Biochemist: The target is 6,7-dimethyl-8-ribityllumazine synthase from Methanosarcina barkeri: MTISLGFVVAEFNRDLTYQMELLGREHAEFLGATVKETILVPGVFDMPLAIKKLCQRDDIDAVVTIGSVIEGDTDHDQVVMQHAARKIMDLSLEFNKPVTLGIPGPGMTRMAAHERVDYAKRAVEAAVKLVRRL

The starting antibody Fv, numbered sequentially along each chain, is: VH: QVQLVQSGAEVKKPGSSVKVSCKASGYTFTNYAISWVRQAPGQGLEWMGRINPFRGTTNYAQKFQGRVTITADKSTSTAYMELSSLRSEDTAVYYCARSKHFRPTAFALAYWGQGTTVTVSS VL: QSVLTQPPSASGTPGQRVTISCSGSSSNIGRDDVNWYQQLPGTAPKLLIYDDDERPRGVPDRFSGSKSGTSASLAISGLQSEDEADYYCAARESSSNVGVFGGGIKLTVL

Structure prediction before any mutation:
Amino acid sequence: MTISLGFVVAEFNRDLTYQMELLGREHAEFLGATVKETILVPGVFDMPLAIKKLCQRDDIDAVVTIGSVIEGDTDHDQVVMQHAARKIMDLSLEFNKPVTLGIPGPGMTRMAAHERVDYAKRAVEAAVKLVRRL
Amino acid sequence: QVQLVQSGAEVKKPGSSVKVSCKASGYTFTNYAISWVRQAPGQGLEWMGRINPFRGTTNYAQKFQGRVTITADKSTSTAYMELSSLRSEDTAVYYCARSKHFRPTAFALAYWGQGTTVTVSS
Amino acid sequence: QSVLTQPPSASGTPGQRVTISCSGSSSNIGRDDVNWYQQLPGTAPKLLIYDDDERPRGVPDRFSGSKSGTSASLAISGLQSEDEADYYCAARESSSNVGVFGGGIKLTVL
């Protein structure tokens, strides 16, 4: 009973996203899921092509996105998050697969971002639950 | 109710091809993979390949790679299996079967067609 | 040789518990779900157990599945004459994302 996941992880704010990735992997193992591939991308805005690449695989059941969007990191943090979230939902429908959002923000302080590293676990849990229920 | 209805029995000569149809009803056709499984007389089940009808992607057992082509027609909710360069050992009952689960890595086959007998002789 | 290995036959008497085995490898049973099929003579196979140990609606609870390492078992308690059939284990080969079946086992009810 093994659910196969793909991870797409942003390098921007890597000190946070590294922690988030490790927590996500630990939670996947706890749930009995396997992380088949991880693609690192420069930033959250760069995720869509990597998500698409993983979604095209018939040996991956769901994709989990992992990133952190902190207030003031870019002039465009609100725009980045809005478009990423919209595109993540679009890709999920395009490929008939869960693509879950492990990207806290926008508009959070760096301290708030450290408090939200567990979003990676929540995104993994959502992906596993969706795969089992659908 | 989920139902898979296959085309009728075929008698073929060696070297020819056969194309078996599998018409699905009672569910959203594109949400579940269709596998093809055959059984020669007195023999066990043999997995041939499958198609994910949503994107038309296929996986084939190595034994059949190059001879089998599995396709799907979304507009008629029908899957097809074509086996070429037929030999006498291809004489078998050919089944289509639908995956139990939505997820593409699940290979449990919950619903089966009635089977199509293909005889290769002479 | 089948990728998944089953004994060719088994037998039991009515009311008995019978266990049917299936051996695989780390790339199939050891990494992925085992499914079991019952095939009555002259009929299509029927899904009996899926995801190692789950029963489809309509399958009696006297059928149970289990898995340990790279091996799986189907247990039939309270054996009945109607259980006389061929039984197949099946799994995904995770390295190539293809299906594999065991060679099948003929169960005779004496």

Structural biologist: All structures and outcomes here are computed, not measured.

Biochemist: What does heavy-chain F102N with light-chain R31Y+D52I do?

Structural biologist: It is a large predicted loss. Heavy-chain Phe102 lies against target Asn96 and Leu134, while both light-chain positions make little or no contact. Losing the aromatic ring may be responsible, but the mutant cannot be placed reliably.

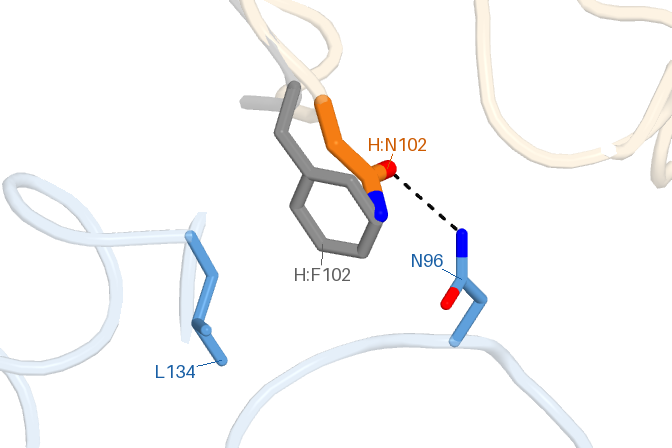
Heavy-chain F102N, with the old side chain gray, the new one orange, and target Asn96 and Leu134 blue. Only one of the repeated predictions is pictured each time, with dashes for its possible hydrogen bonds; a bond that most other predictions lack is treated as absent in the text.

Biochemist: And heavy-chain P104K+T105Y with light-chain D52M?

Structural biologist: That is a far poorer predicted binder. Heavy-chain Pro104 and Thr105 fit against the target's acidic loop, with Thr105 hydrogen-bonding to Asp61; light-chain Asp52 has no consistent partner. Bulkier residues may not fit, though the new pose is uncertain.

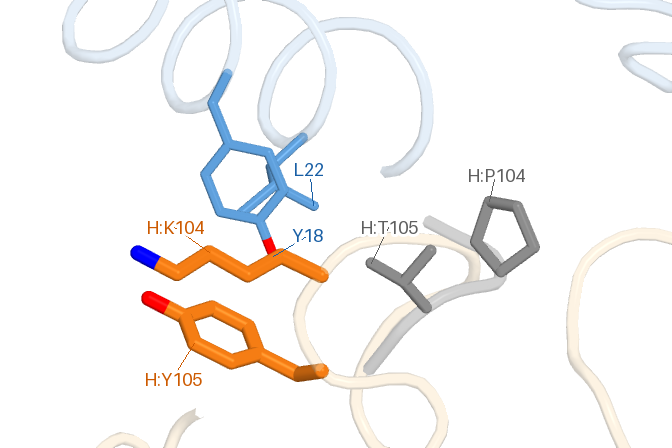
Heavy-chain P104K+T105Y, with the old binder overlaid on the new pose, near target Tyr18 and Leu22.

Biochemist: What about heavy-chain R103K with light-chain D32T?

Structural biologist: Binding is predicted to weaken greatly. Heavy-chain Arg103 forms a salt bridge with target Asp61 and hydrogen-bonds to the backbone of Thr2, which light-chain Asp32 only grazes. Lysine keeps the charge but may not span both partners. No dependable pose emerges to check this.

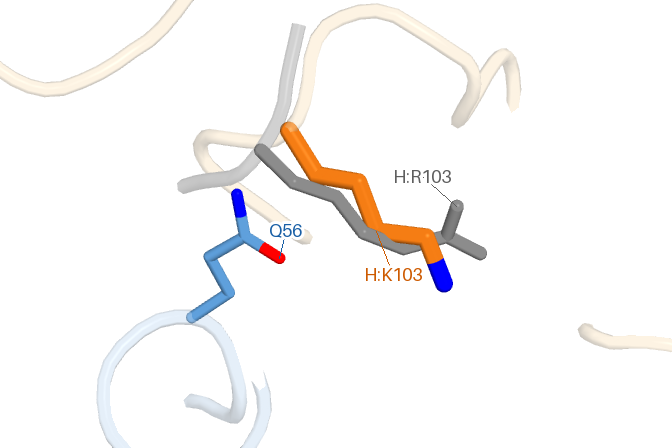
Heavy-chain R103K, with the old binder overlaid on the new pose, near target Gln56.

Biochemist: Heavy-chain R55Y+T105L with light-chain N97L?

Structural biologist: Predicted binding is essentially unchanged, so the start remains the current lead. Heavy-chain Tyr55 adds contact with target Gln56 and a hydrogen bond to Phe95's backbone. Heavy-chain Leu105 loses the bonds to target Asp61, and light-chain Leu97 scarcely reaches target Asp59. These effects may cancel.

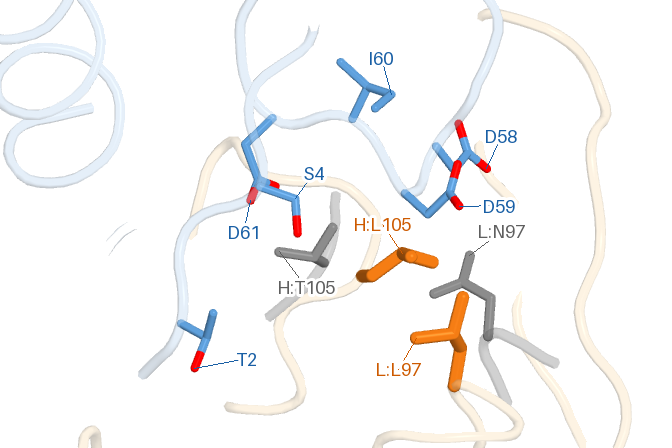
Heavy-chain T105L and light-chain N97L near target Asp58, Asp59 and Asp61.

Biochemist: How does light-chain D32N+N97T fare?

Structural biologist: It is computed to be unfavorable. Originally, light-chain Asn97 rests on target Asp59 and light-chain Asp32 skims target Thr2. The mutant's placement is too uncertain to explain the loss.

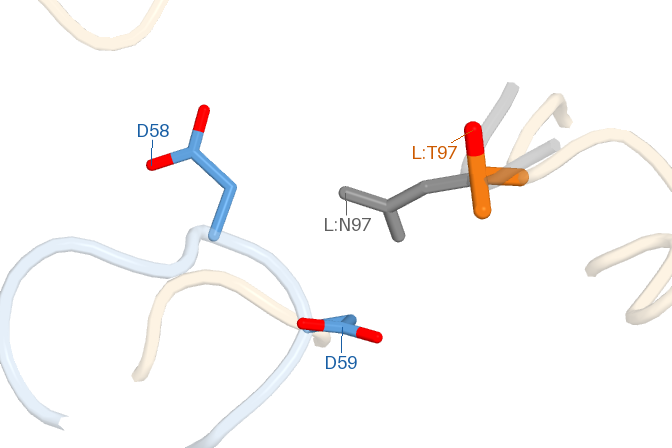
Light-chain N97T near target Asp58 and Asp59.

Biochemist: And heavy-chain R55I+F102W with light-chain S94D?

Structural biologist: This is a better predicted binder and becomes the current lead. Heavy-chain Trp102 trades target Asn96 for Pro98 and Val131, keeps Leu134 and hydrogen-bonds to its backbone; the larger ring plausibly suits this nonpolar patch. Heavy-chain Ile55 touches target Gln56 as well as Phe95. Light-chain Asp94 turns a glancing contact with target Lys36 into a salt bridge and a backbone hydrogen bond. Any of the three could contribute.

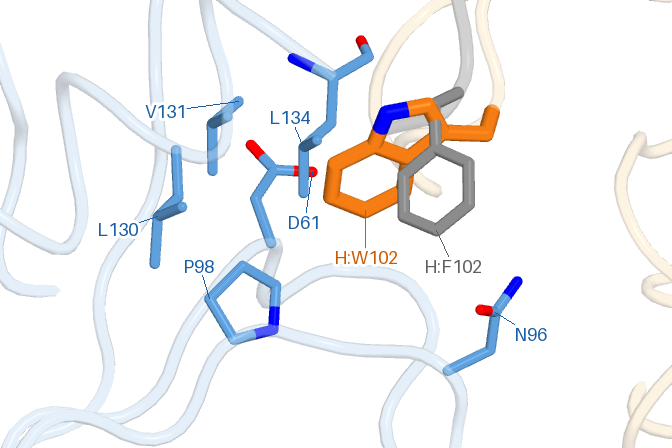
Heavy-chain F102W near target Pro98, Val131 and Leu134.

Biochemist: What does light-chain D94Q do?

Structural biologist: It is predicted to weaken binding. Glutamine hydrogen-bonds to target Lys36 but cannot keep the salt bridge, suggesting that the charge matters. Heavy-chain Asn52 also loses its bond to target Asp58.

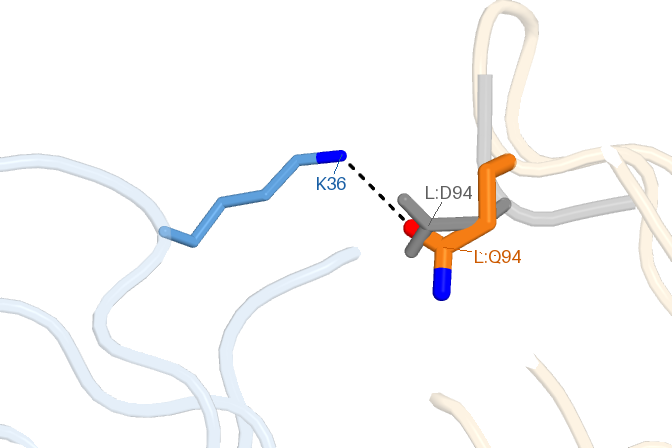
Light-chain D94Q beside target Lys36.

Biochemist: And heavy-chain T57K?

Structural biologist: That mutant is less likely to bind, by the model. Threonine hydrogen-bonds to target Asp58, whereas lysine merely lies against it. Heavy-chain Asn52 loses its bond there too, although heavy-chain Arg50 gains a salt bridge. A short hydroxyl side chain seems better suited than a long, charged one.

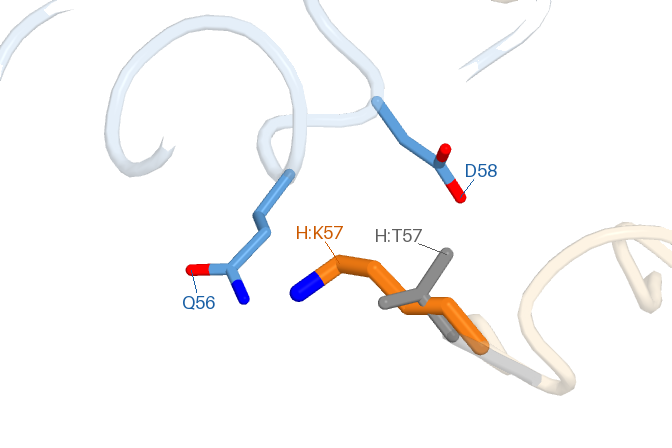
Heavy-chain T57K near target Gln56 and Asp58.

Biochemist: Heavy-chain N52R+F54L with light-chain D33L?

Structural biologist: A predicted loss. Heavy-chain Arg52 forms a salt bridge with target Asp58 but approaches the target's positive Lys97. Heavy-chain Leu54 gives up target Asn96, light-chain Leu33 loses the hydrogen bonds to target Thr2, and heavy-chain Arg103 loses its salt bridge. No single cause can be isolated.

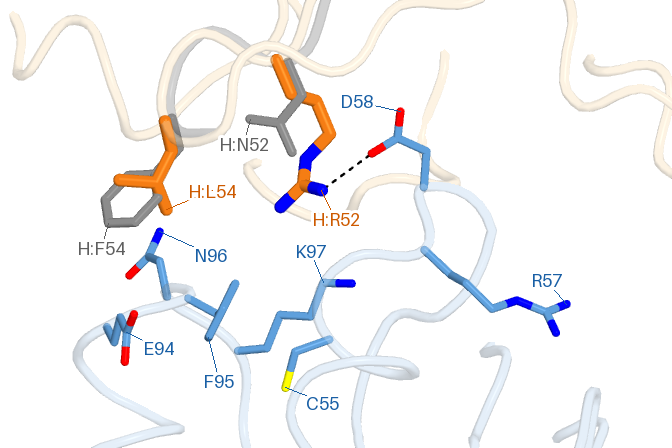
Heavy-chain N52R+F54L near target Asp58, Phe95, Asn96 and Lys97.

Biochemist: What about heavy-chain N59L+W102M?

Structural biologist: It is computed to be strongly unfavorable. Heavy-chain Met102 holds target Leu134 but not Pro98 or Val131, and neighboring heavy-chain Arg103 loses its bonds to target Thr2 and Asp61. Heavy-chain Asn59 has only marginal contact to lose, so the missing ring is the likelier cause.

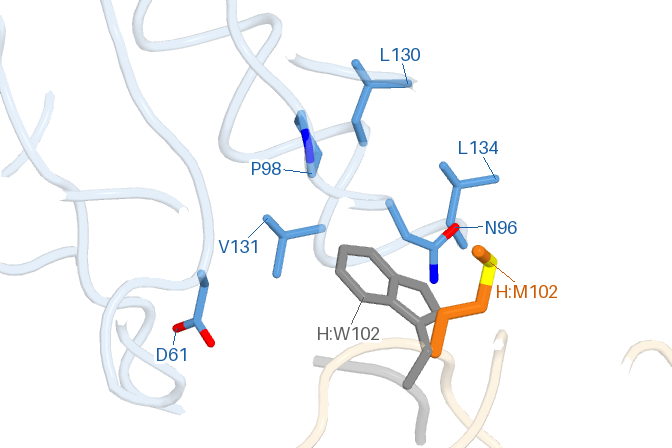
Heavy-chain W102M near target Pro98, Val131 and Leu134.

Biochemist: And heavy-chain I55R+T57S+H101R?

Structural biologist: This is a poorer predicted binder. Heavy-chain Arg55 exchanges target Gln56 for a salt bridge with target Glu94, and heavy-chain Ser57 still bonds to target Asp58. However, heavy-chain Arg101 loses histidine's bond to the target's Val131 backbone, and heavy-chain Trp102 slips off target Pro98 and Val131, which may outweigh the new charge pair.

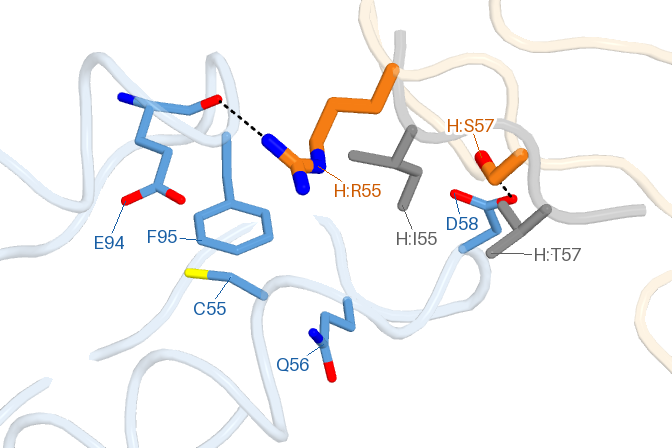
Heavy-chain I55R+T57S near target Gln56, Asp58, Glu94 and Phe95.

Biochemist: Heavy-chain A33F with light-chain D32S?

Structural biologist: That is a predicted gain, and both mutations join the current lead. Heavy-chain Phe33 reaches target Asp58, perhaps filling space that alanine leaves empty. Heavy-chain Arg50 and Thr105 gain hydrogen bonds to the target backbone at Asp58 and Thr2, respectively. Light-chain Ser32 stays peripheral, though it may contribute.

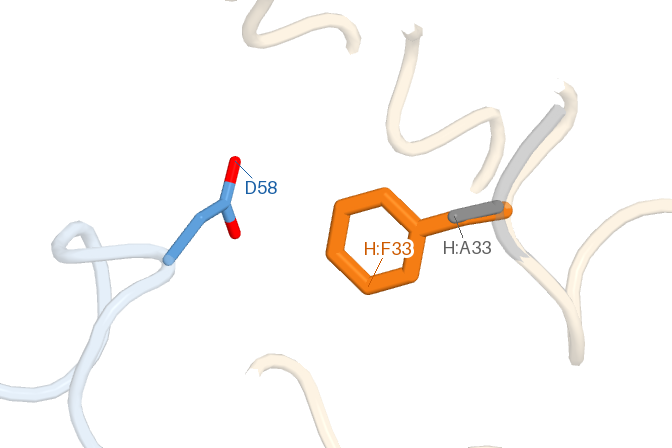
Heavy-chain A33F beside target Asp58.

Biochemist: How about heavy-chain I55R with light-chain D51M+D94W?

Structural biologist: By the model, it is much less likely to bind. Light-chain Trp94 still touches target Lys36, but without a salt bridge. Heavy-chain Arg55 pairs with target Asp58 yet sits near the target's like-charged Lys97. Light-chain Met51 settles against target Met1, apparently without compensating.

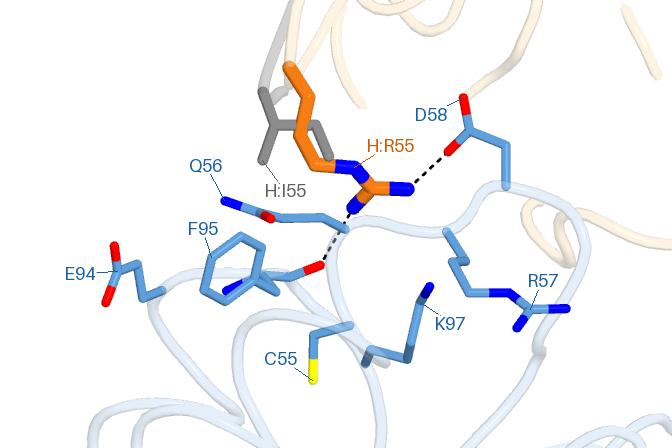
Heavy-chain I55R near target Asp58, Phe95 and Lys97.

Biochemist: Heavy-chain F54L+W102F with light-chain S32N?

Structural biologist: The prediction is about level, and the current lead stays. Heavy-chain Leu54 keeps only target Phe95, heavy-chain Phe102 keeps only target Leu134, and light-chain Asn32 has no stable partner. The reduced contacts do not explain the neutral result.

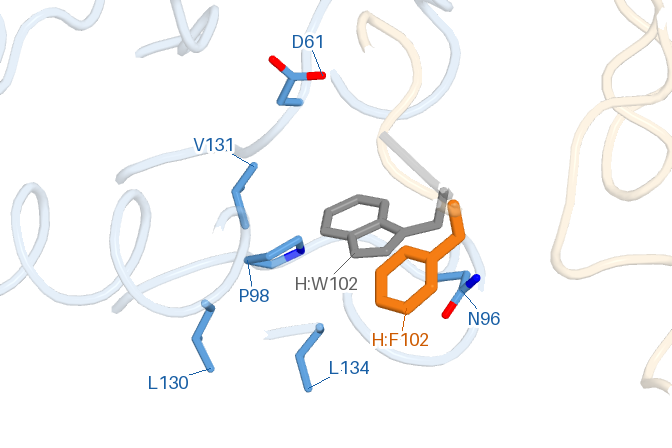
Heavy-chain W102F near target Pro98, Val131 and Leu134.

Biochemist: And heavy-chain W102F with light-chain D94S+S96G?

Structural biologist: A slight predicted loss. Heavy-chain Phe102 touches target Asn96 and Leu134 but gives up Pro98, Val131 and the backbone bond. Light-chain Ser94 loses target Lys36, while light-chain position 96 has no lasting contact either way. Retaining an aromatic ring may limit the cost.

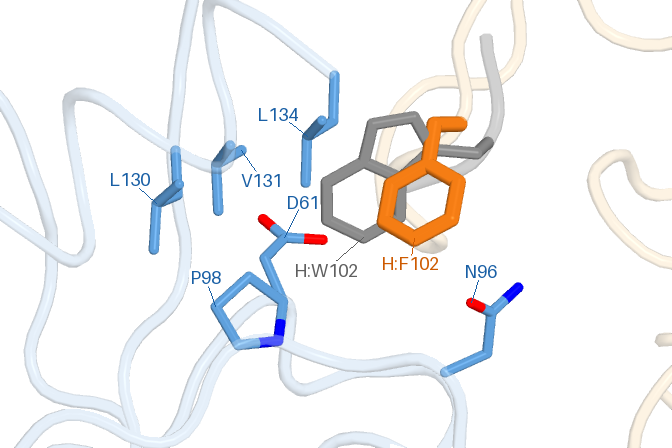
Heavy-chain W102F near target Asn96, Pro98 and Leu134.

Biochemist: What does heavy-chain F54L do alone?

Structural biologist: It is predicted to strengthen binding and enters the current lead. Leucine keeps target Phe95 while releasing Glu94 and Asn96. Heavy-chain Asn31 loses its bond to target Asn96, and heavy-chain Pro104 gains contact with target Lys97. The smaller side chain may let the loops seat better, though the contacts do not establish that. Accompanying mutations may mask this benefit in the earlier mutants.

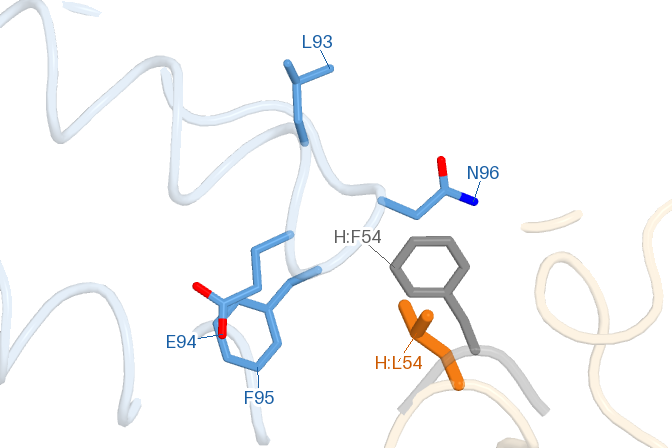
Heavy-chain F54L near target Glu94, Phe95 and Asn96.

Biochemist: Heavy-chain I55F+T57H?

Structural biologist: That gives a far poorer predicted binder. Heavy-chain His57 bonds to the target's Gln56 backbone instead of Asp58. Heavy-chain Phe55 touches only target Phe95, which heavy-chain Leu54 now loses. Two larger rings may crowd this loop.

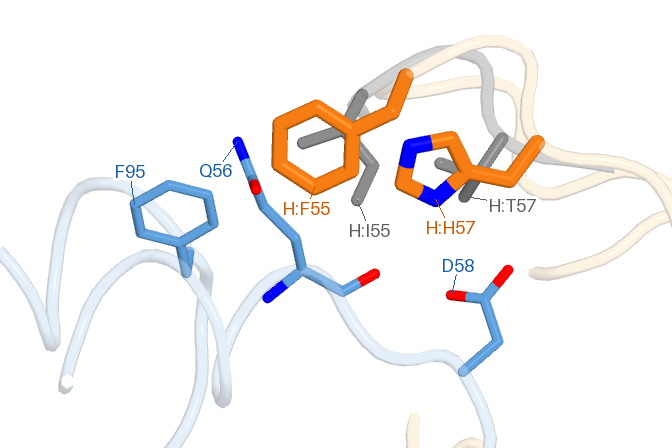
Heavy-chain I55F+T57H near target Gln56, Asp58 and Phe95.

Biochemist: And light-chain R31S?

Structural biologist: It is computed to be roughly neutral and is not carried forward. Either side chain only brushes target Thr2, so there seems little to gain or lose.

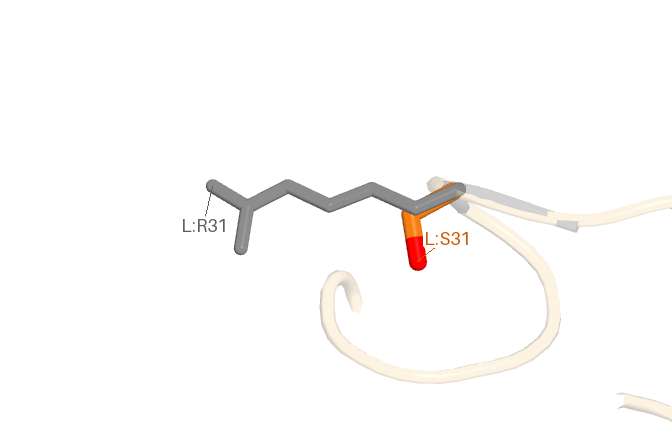
Light-chain R31S, with no target residue close enough to draw.

Biochemist: What about heavy-chain F33L+T57S with light-chain S32D?

Structural biologist: Binding is predicted to weaken. Heavy-chain Leu33 hardly reaches target Asp58, while heavy-chain Ser57 preserves its hydrogen bond and light-chain Asp32 remains peripheral. Lost ring packing is a plausible cause, but it is not isolated.

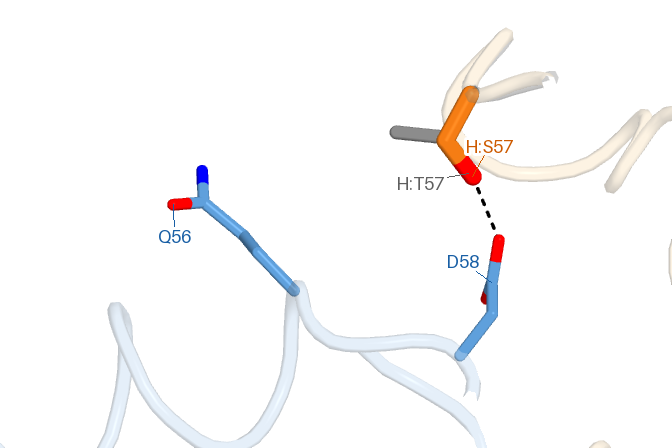
Heavy-chain T57S near target Gln56 and Asp58.

Biochemist: Which design ranks highest overall?

Structural biologist: The one with heavy-chain A33F+F54L+R55I+F102W and light-chain D32S+S94D. It is a far better predicted binder than the start, with a confidently modelled interface: VH: QVQLVQSGAEVKKPGSSVKVSCKASGYTFTNYFISWVRQAPGQGLEWMGRINPLIGTTNYAQKFQGRVTITADKSTSTAYMELSSLRSEDTAVYYCARSKHWRPTAFALAYWGQGTTVTVSS VL: QSVLTQPPSASGTPGQRVTISCSGSSSNIGRSDVNWYQQLPGTAPKLLIYDDDERPRGVPDRFSGSKSGTSASLAISGLQSEDEADYYCAAREDSSNVGVFGGGIKLTVL

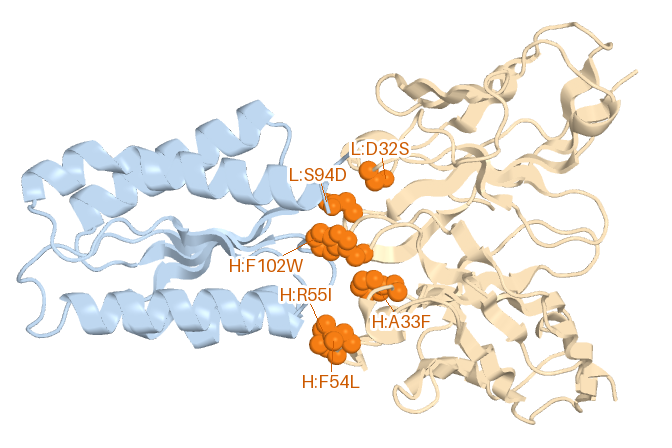
The final complex, with the target pale blue, the binder pale orange and side chains differing from the start as orange spheres.

Biochemist: So what does this target want from a binder?

Structural biologist: The predictions favor an aromatic residue, preferably tryptophan, at heavy-chain 102 against target Pro98, Val131 and Leu134. Beside it, heavy-chain Arg103, Pro104 and Thr105 engage the target's acidic loop and N-terminus. Around target Asp58, they favor packing from heavy-chain Phe33 and hydrogen bonds from the compact heavy-chain Asn52 and Thr57, while aliphatic residues at heavy-chain 54 and 55 suit target Phe95. Light-chain Asp94 supplies a negative charge for target Lys36, and light-chain Asp33 hydrogen-bonds to target Thr2.

The predictions disfavor nonaromatic residues at heavy-chain 102, bulky ones at heavy-chain 57, arginines near target Lys97 and loss of the Lys36 salt bridge. Because most mutations come in groups, the clearest single-position preferences are heavy-chain Leu54 and Thr57 and light-chain Asp94.